# Shaping a nanobody against a PqqD family protein

The surface this nanobody covers is made of a pair of strands and the helices beside them. It belongs to a PqqD family protein from Sphingomonadales. Every structure and binding outcome described here comes from computational prediction, with nothing measured.

Target sequence: MHATFVRAPDVPTAEFGDELAVMDLKSGAYIAFNRTAADIWKLLESPRSLEQLCETLERQYRIDPERCREDVEGLLRELEQMGVIHRRDG

Starting nanobody: EVQLVESGGGLVQPGGSLRLSCAASGRTFGKYAMGWFRQAPGKGRELVASISRSGFVSYYPDSVEGRFTISRDNAKRMVYLQMNSLRAEDTAVYYCAAFEGFDEDSEPKYWGQGTQVTVSS

The predicted pose of the binder on its target:
Amino acid sequence: MHATFVRAPDVPTAEFGDELAVMDLKSGAYIAFNRTAADIWKLLESPRSLEQLCETLERQYRIDPERCREDVEGLLRELEQMGVIHRRDG
Amino acid sequence: EVQLVESGGGLVQPGGSLRLSCAASGRTFGKYAMGWFRQAPGKGRELVASISRSGFVSYYPDSVEGRFTISRDNAKRMVYLQMNSLRAEDTAVYYCAAFEGFDEDSEPKYWGQGTQVTVSS
């Protein structure tokens, strides 16, 4: 019964300089993603759990698993609060 | 706890660029998301950029119109603000801040002393 996350429908994106930008639907502000966060965003085209995201990133990048989990968790919380991803509980 | 010291402010012409730096000290720098705020004379402080703990994601209010870029180097305990296409209305004291979130509703936990940016011909 692990929660999964997926992109909200119809979230506008744009390339902004060298970064991927996502509009924050609530505030009208931009969220700019670095390469790693852009990869997470791409993975969320389909529902993914926190564990699945972390496993993928740990295989692709040389980062500390504990730091990776904490940072991804924080990222997902922020994106959910902004309304650009949805949490699913089953 | 984190102590923050800004540098890099100064006088710059309209249309110019400036890069601000924020040196952090303390045991838990990587624990905090970071941001830059500015305060123009007679106004409140406003967020101009924030960046997540890892640097994965940066957040910009629409007021900066894509002209500013925040970055961080956790190994060096530094935060930077690259400001391009500067305008007179960007004149303000710029503050580095540390907080646990990076959206507009997060309250900063620590503040730097500020560095003056003046955009004038």

Residues are numbered sequentially along each chain, without an antibody numbering scheme. Edits always refer to the binder, and each candidate is compared with the parent sequence, the best design so far.

At the start, the binder's CDR2 loop and the adjoining framework run along a target strand. Binder Phe56, Ser58 and Tyr60 form backbone-to-backbone hydrogen bonds with target Asn34, Ala32 and Tyr30, respectively.

## The loops facing the helices

What does F102I do in CDR3, where binder Phe102 only grazes target Glu78?

Result: Computed binding is essentially unchanged, and the parent sequence stays. Ile102 brushes target Arg77, so one marginal contact seems to replace another.

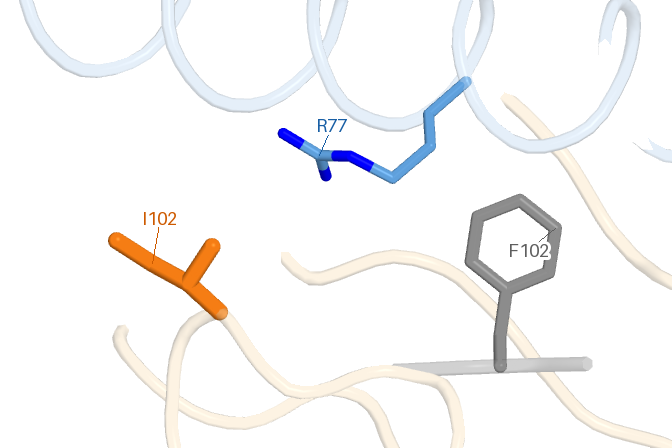
F102I near target Arg77, with the old side chain gray, the new one orange and target residues blue. Each close-up shows one of several predicted models, with close polar atoms joined by dashes; the discussion ignores those that don't recur across predictions.

What about F56L+F102I? Alongside the same CDR3 edit, this replaces binder Phe56, which rests against target Asn34, Thr36 and Asp71.

Result: The candidate ranks about level and is not kept. Its placement on the target is uncertain, so contacts cannot explain why losing the rings makes so little difference.

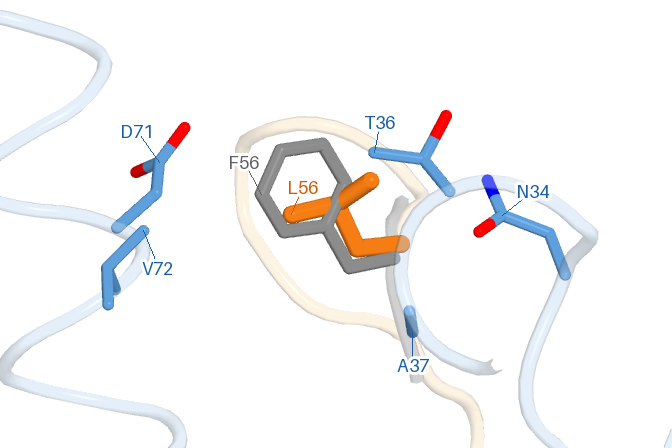
F56L with target Asn34, Thr36, Ala37, Asp71 and Val72.

How does F102L fare, putting leucine where the binder's ring lightly touches target Glu78?

Result: No real change in affinity is expected, and Phe102 stays. The complex is not modelled reliably enough to say what leucine touches.

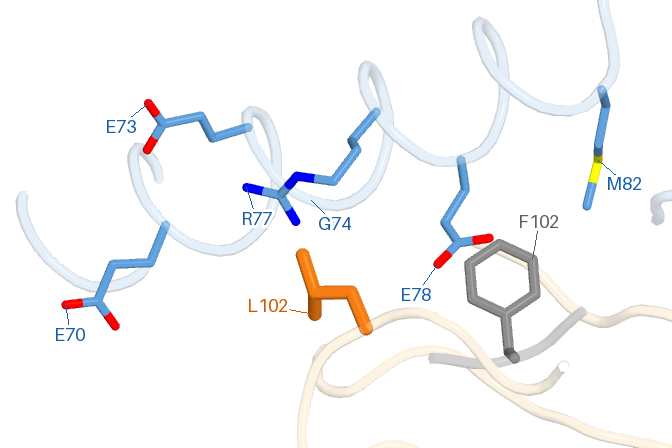
F102L near target Gly74, Arg77, Glu78 and Met82.

What happens with F102R, which brings a positive charge to that faint contact with target Glu78?

Result: Computed binding holds steady, and the edit is left behind. Arg102 lies near the target's similarly charged Arg77, and binder Arg53 loses its salt bridge to target Asp71. With acidic and basic residues side by side on this helix, an added charge may have little to gain.

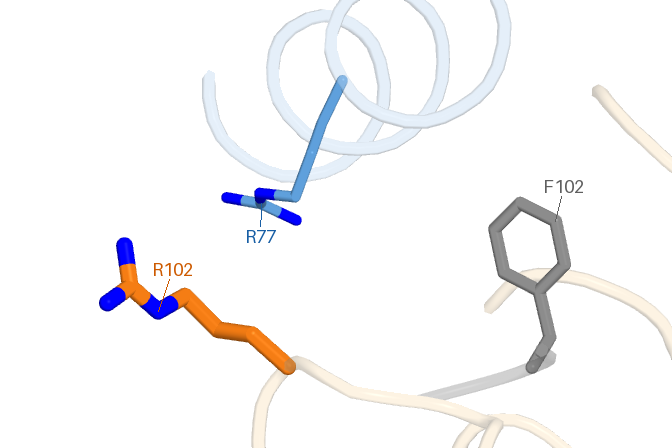
F102R beside target Arg77.

## CDR2 between helix and strand

Binder Ser54 sits against target Asp71. What follows from S54N?

Result: The edit is expected to enhance affinity and enters the parent sequence. Asn54 hydrogen-bonds to target Asp71, probably because its longer amide side chain reaches the carboxylate. Binder Phe56 also gains contact with target Leu75. The improvement comes even though binder Arg53 loses its salt bridges to target Glu70 and Asp71, and binder Gly55 its backbone hydrogen bond to target Asn34.

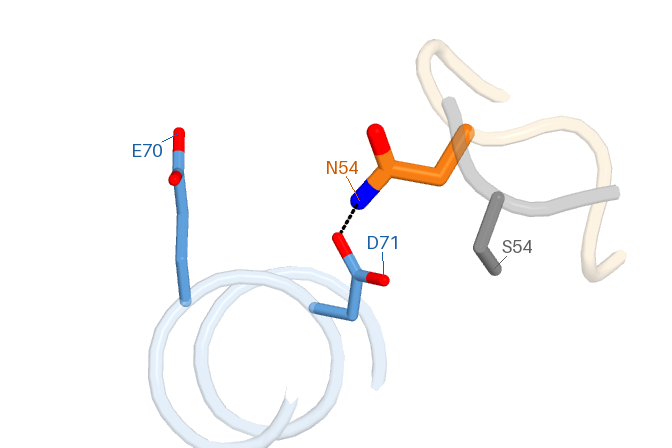
S54N with target Glu70 and Asp71.

How does S52K+N54K compare? In the parent sequence, Ser52 hydrogen-bonds to target Glu78 and Asn54 to target Asp71.

Result: Computed binding goes down, and both edits are dropped. No dependable structure emerges. Lysines complement this acidic patch in charge, but may be too long to replace short hydrogen-bonding groups.

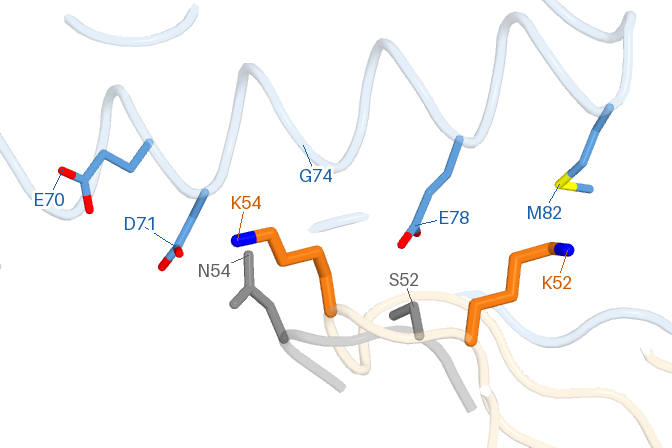
S52K+N54K facing target Glu70, Asp71, Gly74 and Glu78.

What does S58F do where the backbone of binder Ser58 pairs with target Ala32?

Result: This candidate ranks far worse, so serine stays. The binder cannot be placed with confidence, though one possibility is that a broad, rigid ring disturbs the strand pairing.

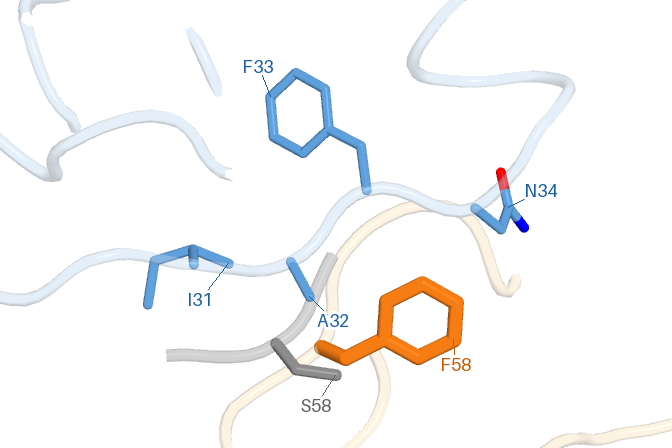
S58F beside target Ile31, Ala32, Phe33 and Asn34.

And R53W+S58L? Binder Arg53 now forms a salt bridge with target Glu78 while lying near target Arg77, and binder Ser58 still pairs with target Ala32.

Result: The pair is expected to reduce affinity sharply and is discarded. The bound arrangement is uncertain. Removing the salt bridge, adding a bulky indole or placing a branched side chain by the strand could each contribute.

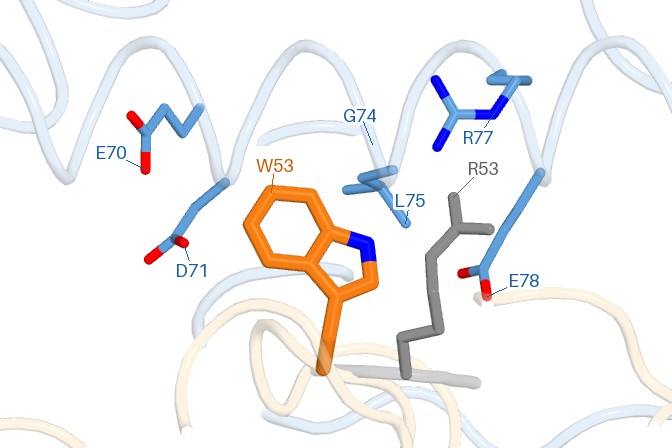
R53W near target Asp71, Gly74, Arg77 and Glu78.

Binder Val57 leans on target Phe33. What comes of lengthening it with V57L?

Result: Computed binding goes up, and the edit is carried forward. Leu57 touches target Ile31 and Phe33 on the strand and Leu75 and Leu79 on the helix, while binder Phe56 picks up target Ala37. The extra reach appears to fill a hydrophobic groove between strand and helix.

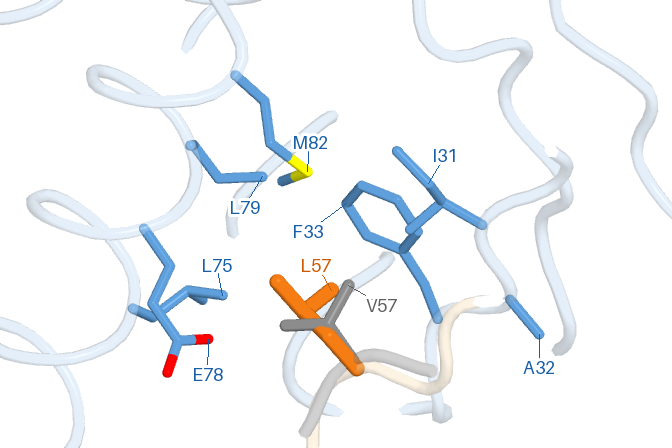
V57L among target Ile31, Phe33, Leu75 and Leu79.

What is the effect of F56G+E104S? Binder Phe56 bonds through its backbone to target Asn34 and covers target Thr36, Ala37, Asp71 and Leu75, whereas binder Glu104 has no lasting partner on the target.

Result: Computed binding goes down steeply, and the parent sequence stands. There is no trustworthy model of the complex. Glycine removes the ring and loosens the backbone, making it the likelier cause, although the edits are not tested separately.

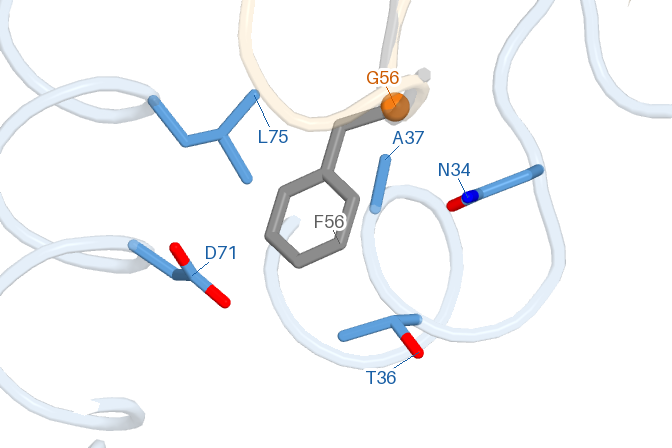
F56G with target Asn34, Thr36, Ala37, Asp71 and Leu75.

How does the groove respond to L57W, given that binder Leu57 contacts target Ile31, Phe33, Leu75 and Leu79?

Result: Tryptophan ranks worse, so leucine remains. Trp57 loses target Leu79 and meets Gly74 and Glu78 instead. Binder Phe56 trades target Ala37 and Leu75 for Ile63, and binder Tyr59 gains target Glu78. The indole seems too large to sit as leucine does, shifting its neighbors.

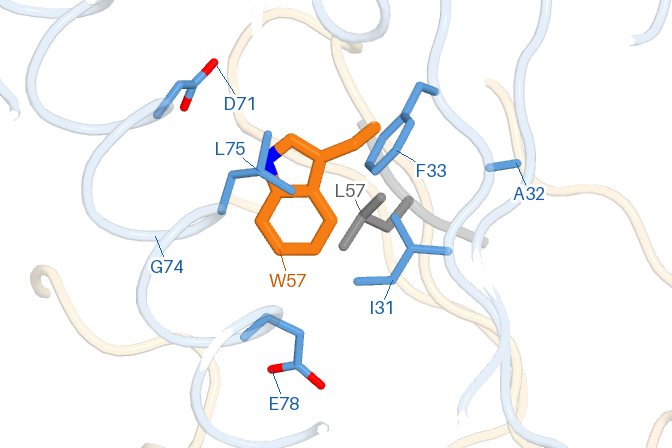
L57W among target Ile31, Phe33, Gly74, Leu75 and Glu78.

## The paired strand and neighboring CDR3

What does Y59Q+E104N change? Binder Tyr59 lies against target Ala29, and binder Glu104 makes no consistent contact.

Result: These edits are expected to reduce affinity, and neither is retained. Gln59 touches target Ala29 and also Ile31, while Asn104 stays unengaged. The contacts do not explain the decline, though the lost aromatic surface may matter.

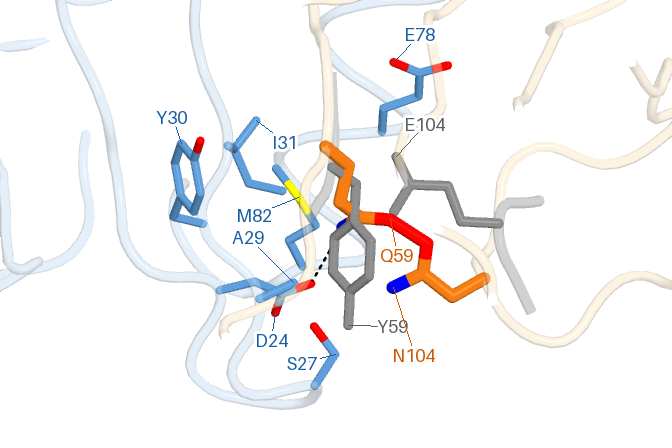
Y59Q+E104N with target Ala29, Ile31, Glu78 and Met82.

What about Y59W+E104P, again replacing the binder tyrosine on target Ala29 and the unpartnered glutamate?

Result: The candidate ranks better and becomes the parent sequence. Trp59 still rests on target Ala29 and Pro104 finds no stable partner, so the contacts offer no clear reason. A broader ring or a stiffer CDR3 might help.

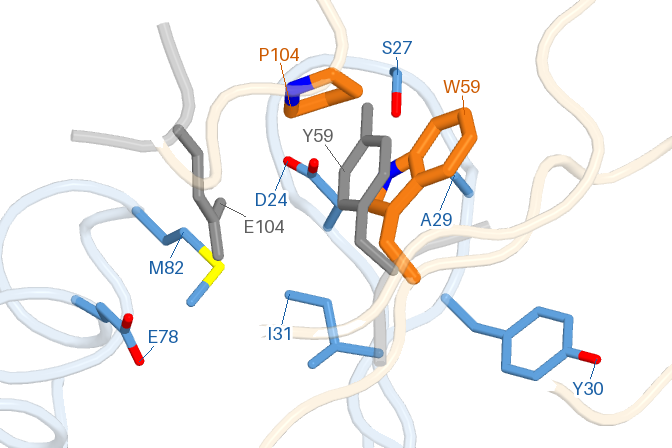
Y59W+E104P with target Ala29, Ile31, Glu78 and Met82.

How does F56L+W59Y fare? Binder Phe56 pairs with target Asn34 and touches target Thr36, Asp71 and Leu75, while binder Trp59 covers target Ala29.

Result: Computed binding goes down, leaving the parent sequence in place. Leu56 keeps the backbone bond but loses target Thr36. Tyr59 keeps target Ala29 and adds a hydrogen bond to target Ser27. Smaller side chains may bury less surface, but F56L was part of a neutral pair earlier, so the loss cannot be pinned on it.

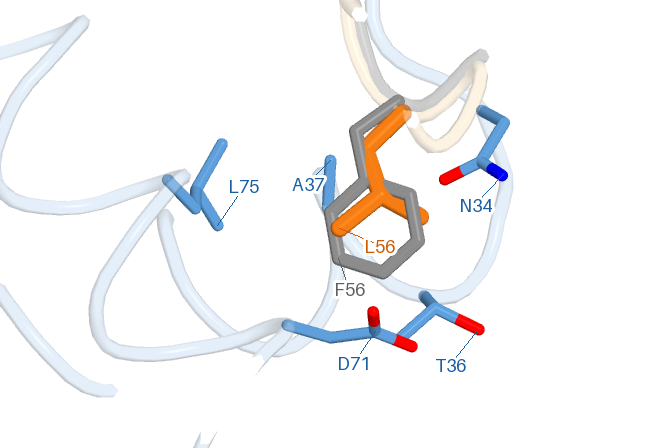
F56L with target Asn34, Thr36, Ala37, Asp71 and Leu75.

What happens with F56W+S58M? It enlarges both the binder ring lying on target Thr36, Asp71 and Leu75 and the serine paired with target Ala32.

Result: Together the edits are expected to enhance affinity, and both are kept. The backbone bonds survive, Trp56 adds packing against target Asn34, Ala37 and Val72, and Met58 settles against target Ala32. The indole probably fills the space between the helices more fully, and flexible, unbranched methionine may fit where phenylalanine does not. Neither edit can be credited alone.

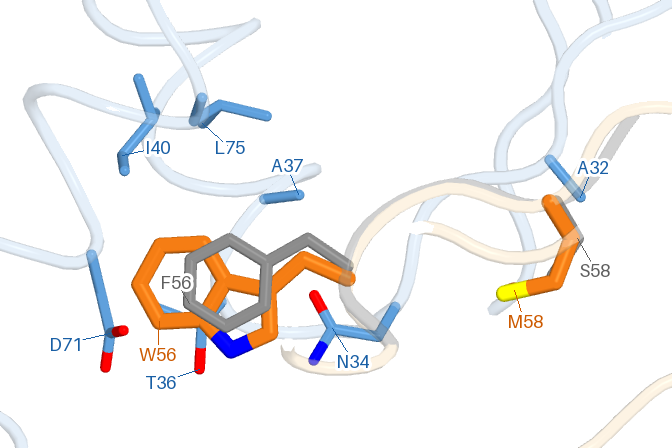
F56W+S58M with target Ala32, Asn34, Thr36, Ala37, Asp71 and Leu75.

What does F99L+F102I do? Binder Phe99 has no persistent target contact, while binder Phe102 now lies against target Glu78 and Met82.

Result: Computed binding goes up, and both edits are adopted. Ile102 touches target Glu78 and makes a backbone hydrogen bond to it, binder Asp103 gains target Met82, and Leu99 remains without a partner. Since F102I was neutral at the start, the gain may come from Leu99 reshaping CDR3 or depend on the intervening edits.

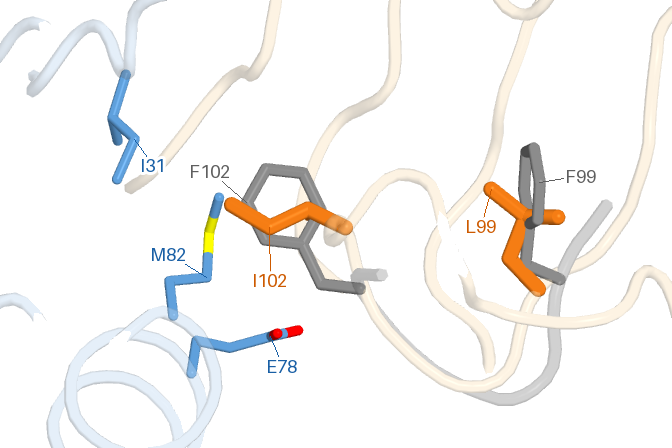
F99L+F102I with target Ile31, Glu78 and Met82.

## The whole interface

The best design carries S54N+F56W+V57L+S58M+Y59W+F99L+F102I+E104P. It ranks far better than the starting nanobody, and its interface is predicted with confidence.

Final sequence: EVQLVESGGGLVQPGGSLRLSCAASGRTFGKYAMGWFRQAPGKGRELVASISRNGWLMWYPDSVEGRFTISRDNAKRMVYLQMNSLRAEDTAVYYCAALEGIDPDSEPKYWGQGTQVTVSS

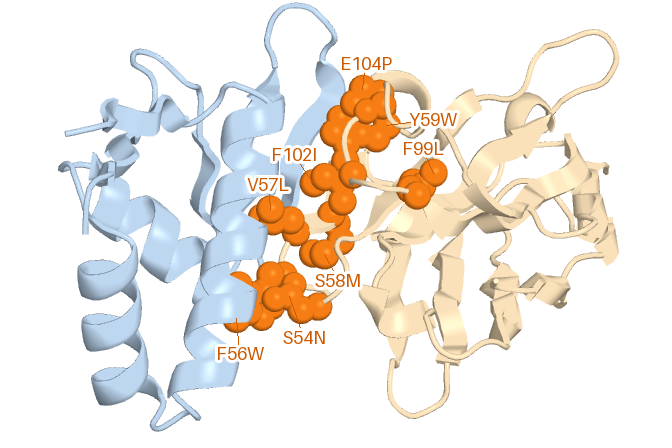
The final complex, with the target pale blue, the binder pale orange and side chains that differ from the start as orange spheres.

The predictions favor a binder that pairs its backbone at positions 56, 58 and 60 with target Asn34, Ala32 and Tyr30, then fills the adjacent hydrophobic surface. Binder position 56 suits a large aromatic, with tryptophan reaching target Thr36, Ile40, Val72 and Leu75 in the final model. Position 57 prefers leucine to both smaller valine and larger tryptophan in the groove lined by target Ile31, Phe33, Leu75 and Leu79. Position 54 favors asparagine, a neutral hydrogen-bond partner for target Asp71.

Other preferences rest on paired edits and are less certain: flexible Met58 over target Ala32, aromatic Trp59 against target Ala29 and Met82, and a CDR3 that carries Leu99, Ile102 and Pro104 and meets target Glu78 and Met82.

The predictions argue against tryptophan at binder position 57 and phenylalanine at 58. They also disfavor the combinations containing glycine at 56, glutamine at 59, tryptophan at 53 with leucine at 58, or lysines at 52 and 54. Although the target helix is rich in acidic residues, well-fitted side chains do more for computed binding than added positive charge.